# Fitting a minibinder to an ArsR/SmtB family transcription factor

An arginine stood out at this site on a bacterial metalloregulator, an ArsR/SmtB family transcription factor. It sat on a strand just before a short loop, offering a positive charge, hydrogen-bond donors and a long stem for nonpolar contact. Neighboring strands and helices completed the site, which a 93-residue minibinder faced with its second and third helices.

Target sequence: MEDSTGIDAAAMVAHRGEASGLLKTLANEKRLVICCLLLGGDHTVAELNGALDLSQSALSQHLAVLREADVVRCHRVGQHVRYTLASGPALAVIRALHASFCSP

Starting binder: LRRALEKALPLNEEIARKPKEKGPDNFDELFLFFMDKAADKIGEDEEDANFVFDIIEKTATKVRKADEKDDEEQMKSFFKSLSKALRKALKAQ

A model of the two together, with the target as the first chain:
């Protein structure tokens, strides 16, 4: 197995639909803000809703889209459900966007 | 883990039976409601609880991806599929 130091064009072609789908999922202002909030740590639904001023229906739909795309996950902590960013390619993209637009 | 799975099954049945004042209006809200109830009820071991959460979350994703537009049918499918997944996990214990 060769080292991954070079560009593997065949691998990118094989994954182009998956990568495009991820970008489409993130191409929404409300979902981007949700992801940026979660960079700062896990949050409950109530905390996200308070920060975003979304209806419960709209927030539930955005969270479902993000869960379906494996961008976020939820976990039990104590007796509460907390959302966090999933490890994987979405996290890398969100970090890059945050670094470009939200940091000096 | 067996104890957490045994608590999740009756919770699933309880929520499935209460359509009048308990029901969220749509499947995405049902999922949030269900997870809150599960967080309260499944027991004290965080690792076991999160194993059950993974089952619930994956079931919900599968139901949502099935492209069923009727929320009542999505909810029915979720309760049925979740019951099946939880019983399968219990059998594996």
């Amino acid at each position: 197995m060769e080292d991954s130091t070079g560009i593997d064009a065949a691998a990118m072609v094989a994954h182009r639909g998956e990568a495009s789908g991820l970008l489409k999922t993130l191409a929404n202002e409300k979902r981007l803000v949700i992801c940026c909030l979660l960079l700062g740590g896990d949050h409950t639904v109530a905390e996200l809703n308070g920060a975003l001023d979304l209806s419960q229906s709209a927030l539930s739909q955005h969270l479902a889209v993000l869960r379906e795309a494996d961008v976020v996950r939820c976990h039990r902590v104590g007796q509460h459900v907390r959302y966090t960013l999933a490890s994987g390619p979405a996290l890398a993209v969100i970090r890059a966007l945050h670094a470009s637009f939200c940091s000096p | 883990l067996r104890r957490a799975l045994e608590k999740a099954l009756p919770l699933n049945e309880e929520i499935a039976r209460k359509p009048k004042e308990k029901g969220p209006d749509n499947f995405d809200e049902l999922f949030l409601f269900f997870m809150d109830k599960a967080a309260d009820k499944i027991g004290e071991d965080e690792e076991d609880a999160n194993f059950v959460f993974d089952i619930i979350e994956k079931t919900a994703t599968k139901v949502r991806k099935a492209d069923e537009k009727d929320d009542e049918e999505q909810m029915k499918s979720f309760f049925k599929s979740l019951s099946k997944a939880l019983r399968k996990a219990l059998k594996a214990q």

All structures and binding outcomes here were computed predictions rather than experimental measurements. Each round edited the working design, the best binder up to that point, and was compared with it.

## Round 1: D40M+R64E

Binder D40, in helix 2, grazed target Q79; R64, in helix 3, lay against target A64 and formed a salt bridge with E68. The pair was strongly disfavored by the calculation and dropped. No reliable binding mode emerged. A glutamate facing target E68 plausibly turned attraction into repulsion, although D40M may have contributed.

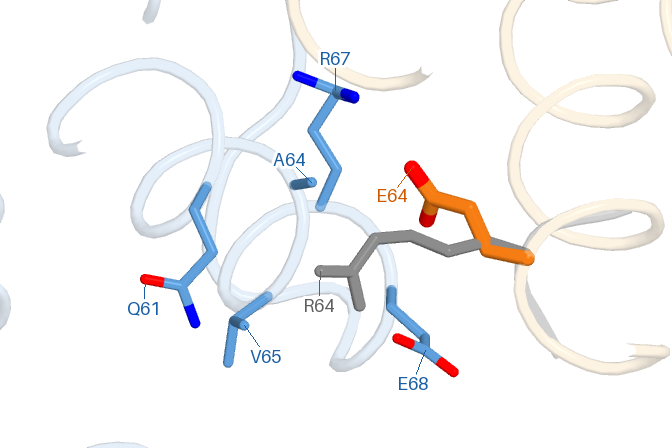
R64E laid onto the earlier design's pose near target A64 and E68, with the old side chain gray, the new one orange and target residues blue. Dashes in these pictures mark polar contacts in a single prediction; the description keeps to bonds found in a majority of the models.

## Round 2: L32R+E44M

Binder L32, in helix 2, nestled against target V45, S60 and Y83, while E44, in the loop between helices 2 and 3, brushed target R76. Predicted binding was far weaker, and neither edit was kept. The variant could not be placed with confidence. Putting a charge into a largely nonpolar patch was a likely cause, but this round could not separate the edits.

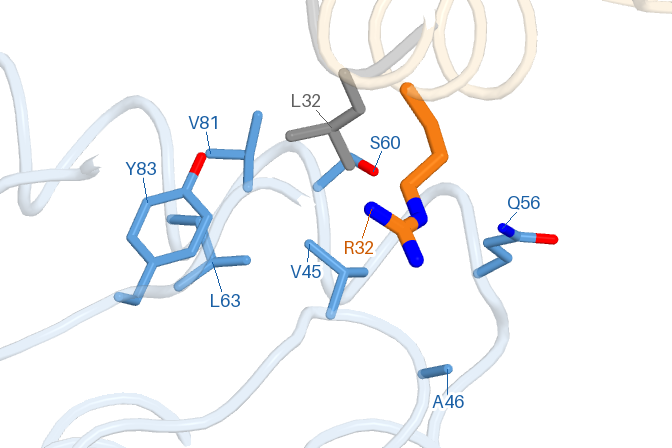
L32R among target V45, S60, L63 and Y83.

## Round 3: L32R

The leucine touching target V45, S60 and Y83 again became arginine, this time alone. The calculation strongly disfavored it, so L32 stayed. Placement was again uncertain. L32R was thus sufficient for the loss, probably because the patch suited leucine's compact, nonpolar shape.

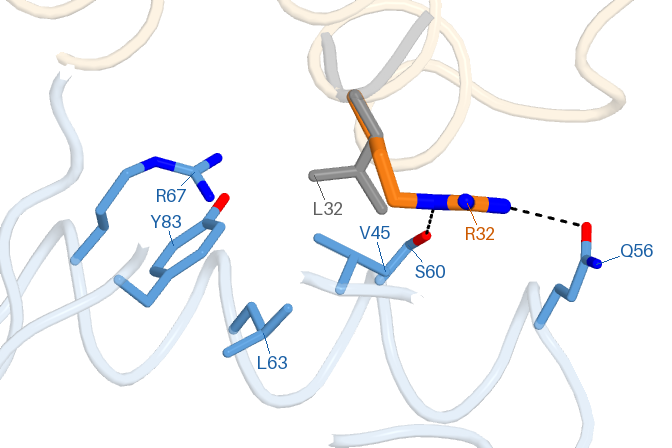
L32R beside target V45, S60 and Y83.

## Round 4: D36E

Binder D36, in helix 2, only just reached target V81. With glutamate there, predicted binding was stronger, and the variant became the working design. E36 rested against V81, and binder L32 gained contact with target L63. The extra methylene probably supplied nonpolar reach while preserving the charge.

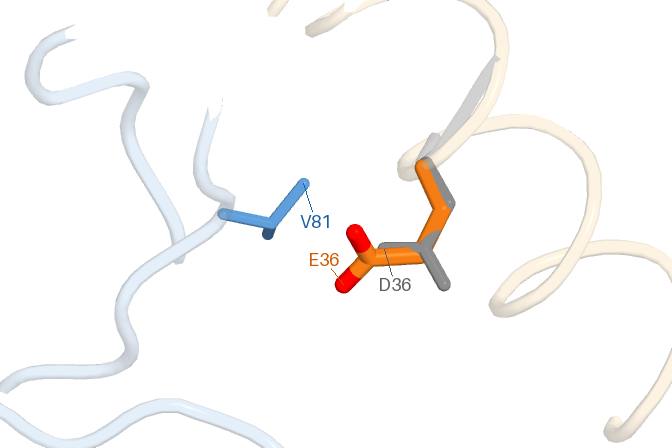
D36E next to target V81.

## Round 5: N50T

Binder N50, in helix 3, touched target H75 and R76 and hydrogen-bonded to the R76 backbone. Threonine was heavily disfavored by the calculation and discarded. It yielded no dependable model of the complex. Its shorter, branched side chain probably could not reproduce the amide's bond to the strand.

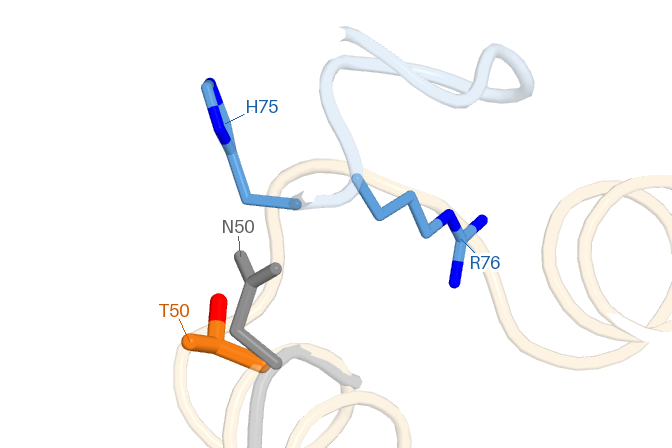
N50T laid onto the earlier design's pose beside target H75 and R76.

## Round 6: E36N+E57I

Binder E36 leaned on target V81; E57, in helix 3, met target R67 and hydrogen-bonded to the C74 backbone. Much weaker predicted binding ruled this pair out. The binding mode was unresolved. Asparagine shortened the reach toward V81 and isoleucine had no side-chain group to bond with C74, so either could have been responsible.

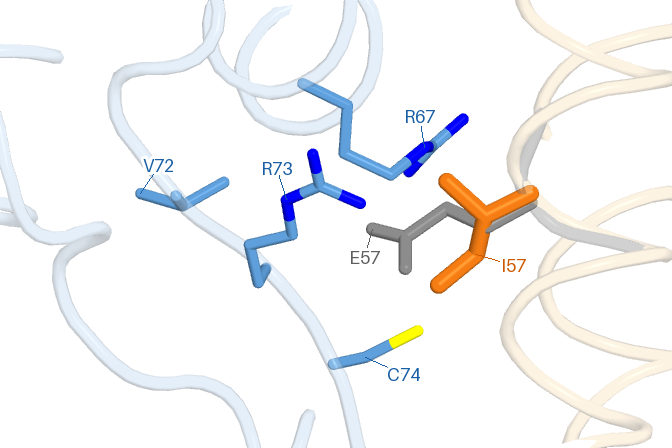
E57I laid onto the earlier design's pose near target R67 and C74.

## Round 7: E29D+R64K

Binder E29, in helix 2, lay against target S57 and bonded to its side chain and backbone. Binder R64 contacted target A64 and paired with E68. Predicted binding was weaker, and the working design stood. D29 bonded to target S57 and S60 but missed the S57 backbone, while K64 merely skimmed E68. Both edits preserved charge, suggesting that length and geometry also mattered.

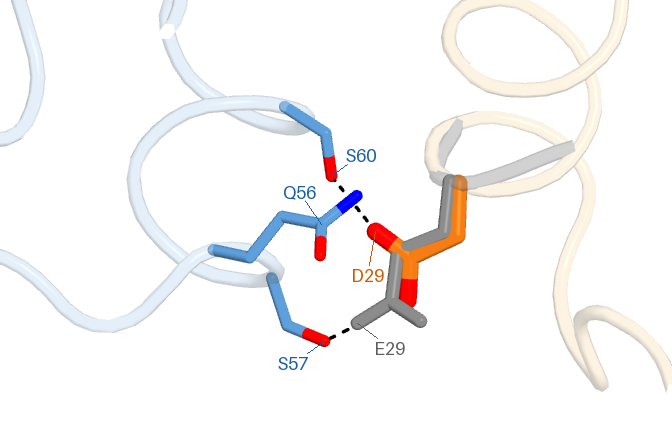
E29D beside target S57 and S60.

## Round 8: D28E

Binder D28, in helix 2, fitted against target S60, Q61 and A64. The calculation strongly disfavored the longer acid, which was not retained. No trustworthy arrangement was found. Close against the target helix, there may have been no room for another methylene.

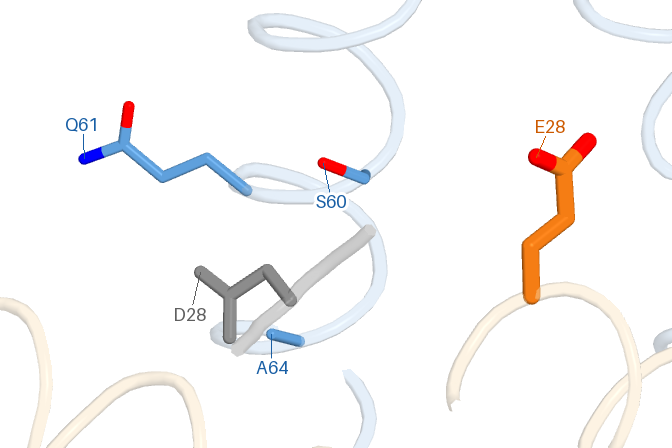
D28E laid onto the earlier design's pose near target S60, Q61 and A64.

## Round 9: F31Y

Binder F31, in helix 2, pressed against target R67 and C74. Tyrosine made predicted binding far weaker, so phenylalanine remained. The variant's position on the target was uncertain. The added hydroxyl may have crowded the site or been buried without a hydrogen-bond partner.

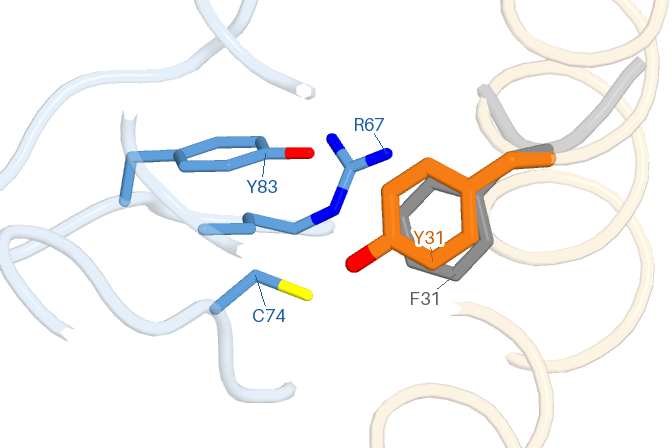
F31Y laid onto the earlier design's pose near target R67, C74 and Y83.

## Round 10: N26Q+D54L

Binder N26, in a loop, hydrogen-bonded to target S57; D54, in helix 3, formed a salt bridge with target R73. This combination was strongly disfavored by the calculation and set aside. Q26 kept its bond, but L54 made no lasting contact. The binder moved, separating its F31 from target C74, M35 from V81 and E46 from the G78 backbone. Losing the salt bridge was a plausible trigger, though it was not tested alone.

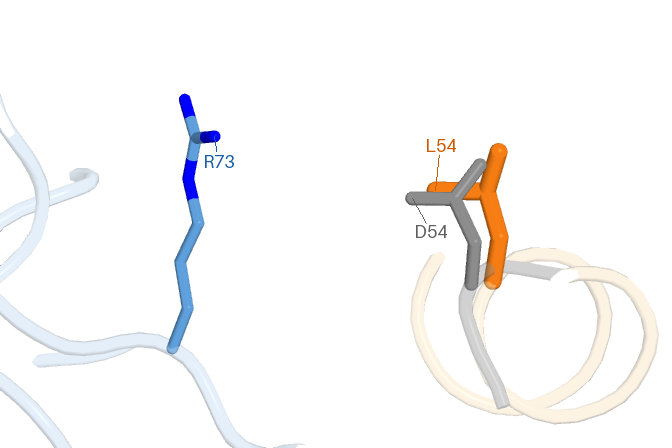
D54L near target R73.

## Round 11: E29S+M35W

Binder E29 bonded to target S57, and M35, in helix 2, touched target V81. Predicted binding became much weaker, and the pair was abandoned. S29 only brushed target S57 and S60. W35 reached target R76 and V81 and bonded to the Q79 backbone. Despite some gains elsewhere, binder L32 left target S60 and L63, and binder A39 lost its backbone bond to R76. The new contacts apparently did not repay those lost.

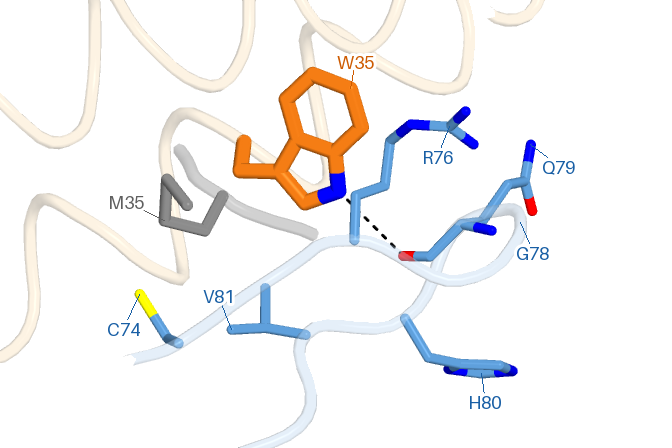
M35W among target R76, Q79 and V81.

## Round 12: L32M+A39K

Binder L32 occupied the patch of target V45, S60, L63 and Y83. Binder A39, in helix 2, touched target R76 and H80, its backbone bonding to R76. The calculation heavily disfavored the pair, and both originals stayed. The complex could not be modelled reliably. Methionine may have fitted less well than leucine, or lysine may have crowded and repelled R76.

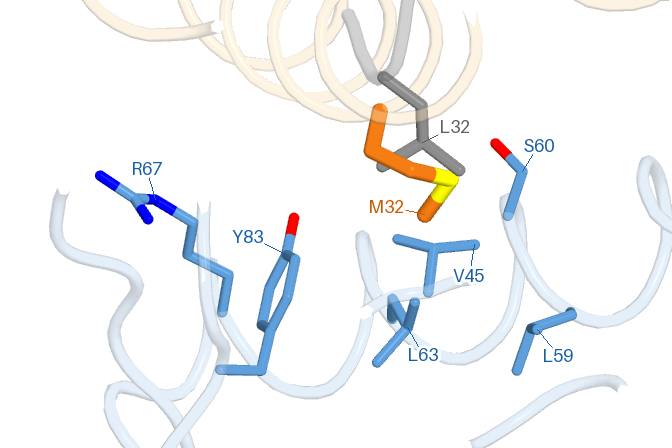
L32M near target V45, S60, L63 and Y83.

## Round 13: D40L+E44F

Binder D40 and E44 made only glancing contact with target Q79 and R76, respectively. Predicted binding was nevertheless far weaker, so neither edit was carried forward. No convincing placement resulted. Those faint contacts did not explain the loss; removing negative charge near R76 was one possibility.

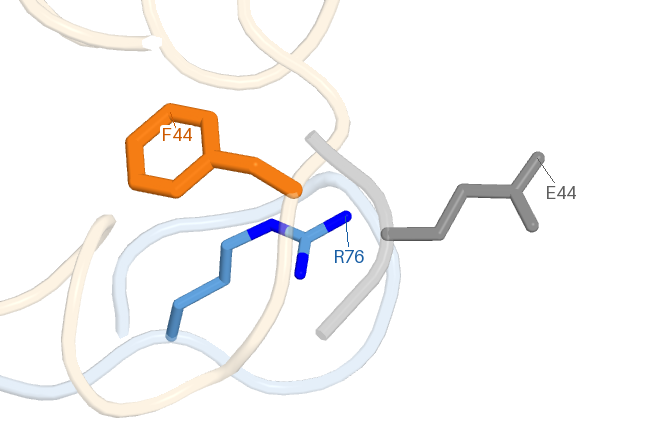
E44F near target R76.

## Round 14: I42W

Binder I42, in the connecting loop, lightly touched target R76. Tryptophan was strongly disfavored by the calculation and left out. The binding geometry was uncertain. The bulky ring may have distorted the loop whose backbone helped hold R76, though the contacts could not establish this.

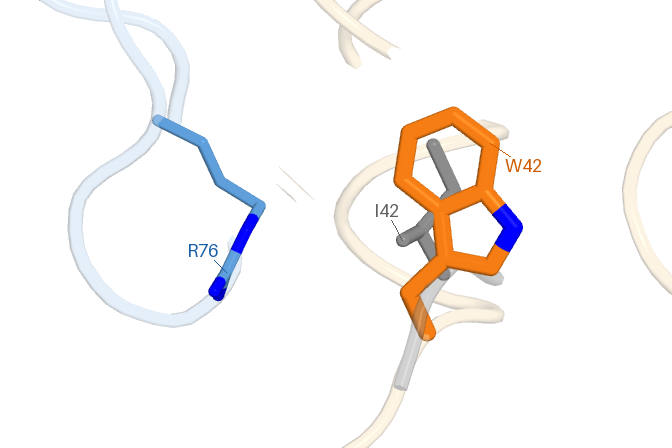
I42W beside target R76.

## Round 15: E46D+T61I

In helix 3, binder E46 formed a salt bridge with target R76 and bonded to the G78 backbone, while T61 touched target E68. The calculation favored this pair, which joined D36E in the working design. D46 preserved both interactions and added contact with target V77; I61 touched target R67 as well as E68. Binder M35 also reached target C74, A39 reached Q79, and the E44 backbone bonded to R76. The shorter acid may have drawn the loops together while isoleucine added nonpolar surface, but neither edit was isolated.

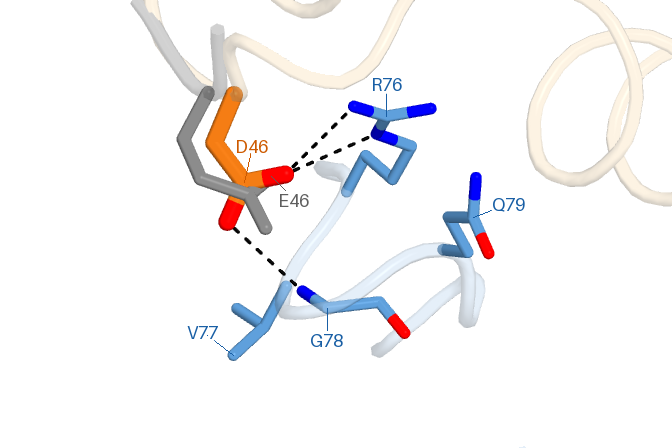
E46D beside target R76, V77 and G78.

## Round 16: D46G

Binder D46 engaged target R76, V77 and the G78 backbone. With glycine, predicted binding was much weaker, so aspartate was retained. The variant had no well-defined placement. Removing the carboxylate eliminated the salt bridge, and glycine's flexibility may also have loosened helix 3.

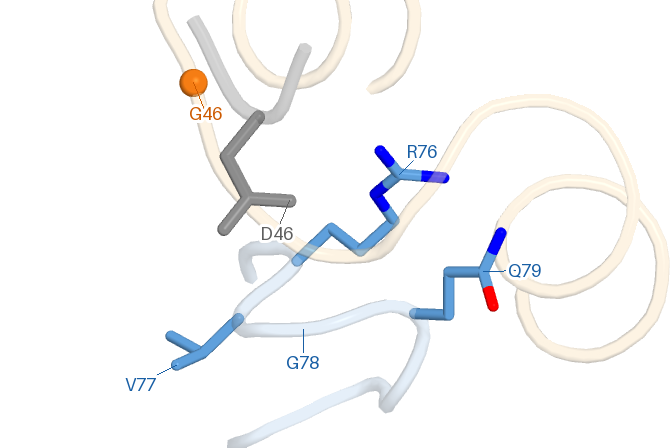
D46G laid onto the earlier design's pose near target R76, V77 and G78.

## Round 17: F33K

Binder F33, in helix 2, had no persistent contact with the target. Even so, the calculation strongly disfavored lysine, and the edit was dropped. K33 made no stable contact either, and binder M35 lost target C74. Direct contacts explained little; phenylalanine may have supported the binder's own fold.

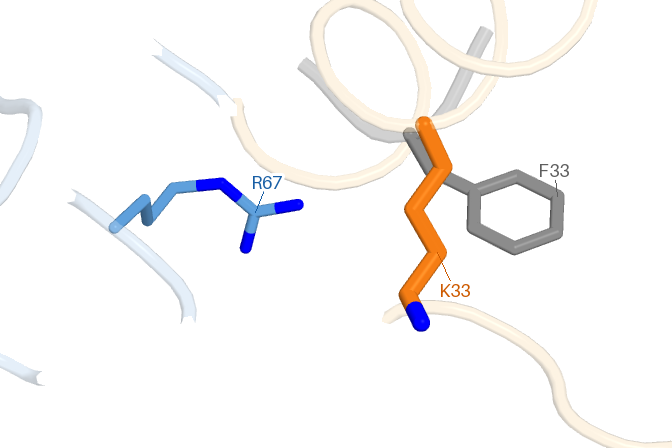
F33K with target R67, shown with the old binder laid onto the new pose.

## Round 18: D40Q+E57Q

Binder D40 grazed target Q79; E57 touched target R67 and R73 and bonded to the C74 backbone. Predicted binding was essentially unchanged, and the working design was kept. Q40 still grazed Q79. Q57 gave up the arginine contacts but touched C74 and preserved the backbone bond, suggesting that hydrogen bonding mattered more here than charge.

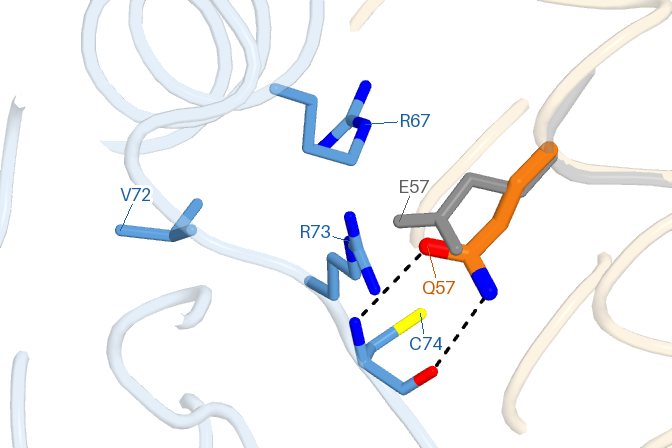
E57Q near target R67, R73 and C74.

## The resulting design

The best design came from round 15 and carried D36E+E46D+T61I. Its predicted binding was far stronger than that of the starting binder, and its interface was modelled with confidence.

Final binder: LRRALEKALPLNEEIARKPKEKGPDNFDELFLFFMEKAADKIGEDDEDANFVFDIIEKTAIKVRKADEKDDEEQMKSFFKSLSKALRKALKAQ

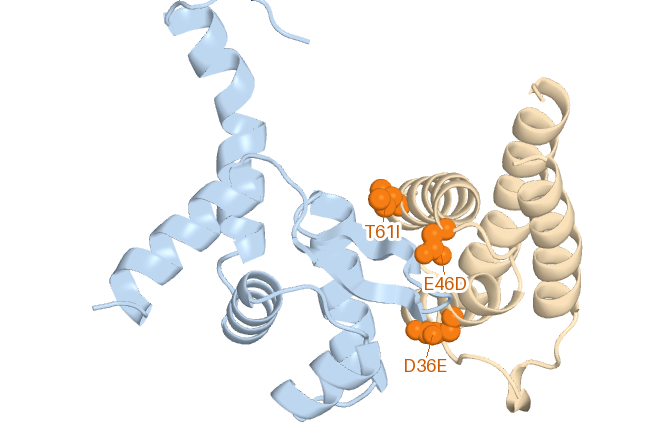
The whole final complex, with the target pale blue, the binder pale orange and side chains that differ from the start as orange spheres.

## What the predictions favored

Target R76 was the hub, held by the backbone of binder A39, I42, G43 and E44, a salt bridge from D46, and contacts from A49, N50 and F53. The predictions favored an acid at binder position 46 and asparagine at 50. At 57, either glutamate or glutamine could bond to the target C74 backbone.

Along binder helix 2, they favored a close fit: short D28 against the target helix, F31 against target R67 and C74, L32 against V45 and L63, and the longer E36 against V81. With evidence only from paired edits, they also supported binder E29 toward target S57, M35 toward V81, D54 toward R73, I61 toward R67, and R64 toward E68.

The predictions argued against arginine at binder position 32, even small additions at 28 or 31, and tryptophan at 42. They also cautioned against treating weakly contacting positions as free, since replacing F33, which had no lasting target contact, sharply weakened predicted binding.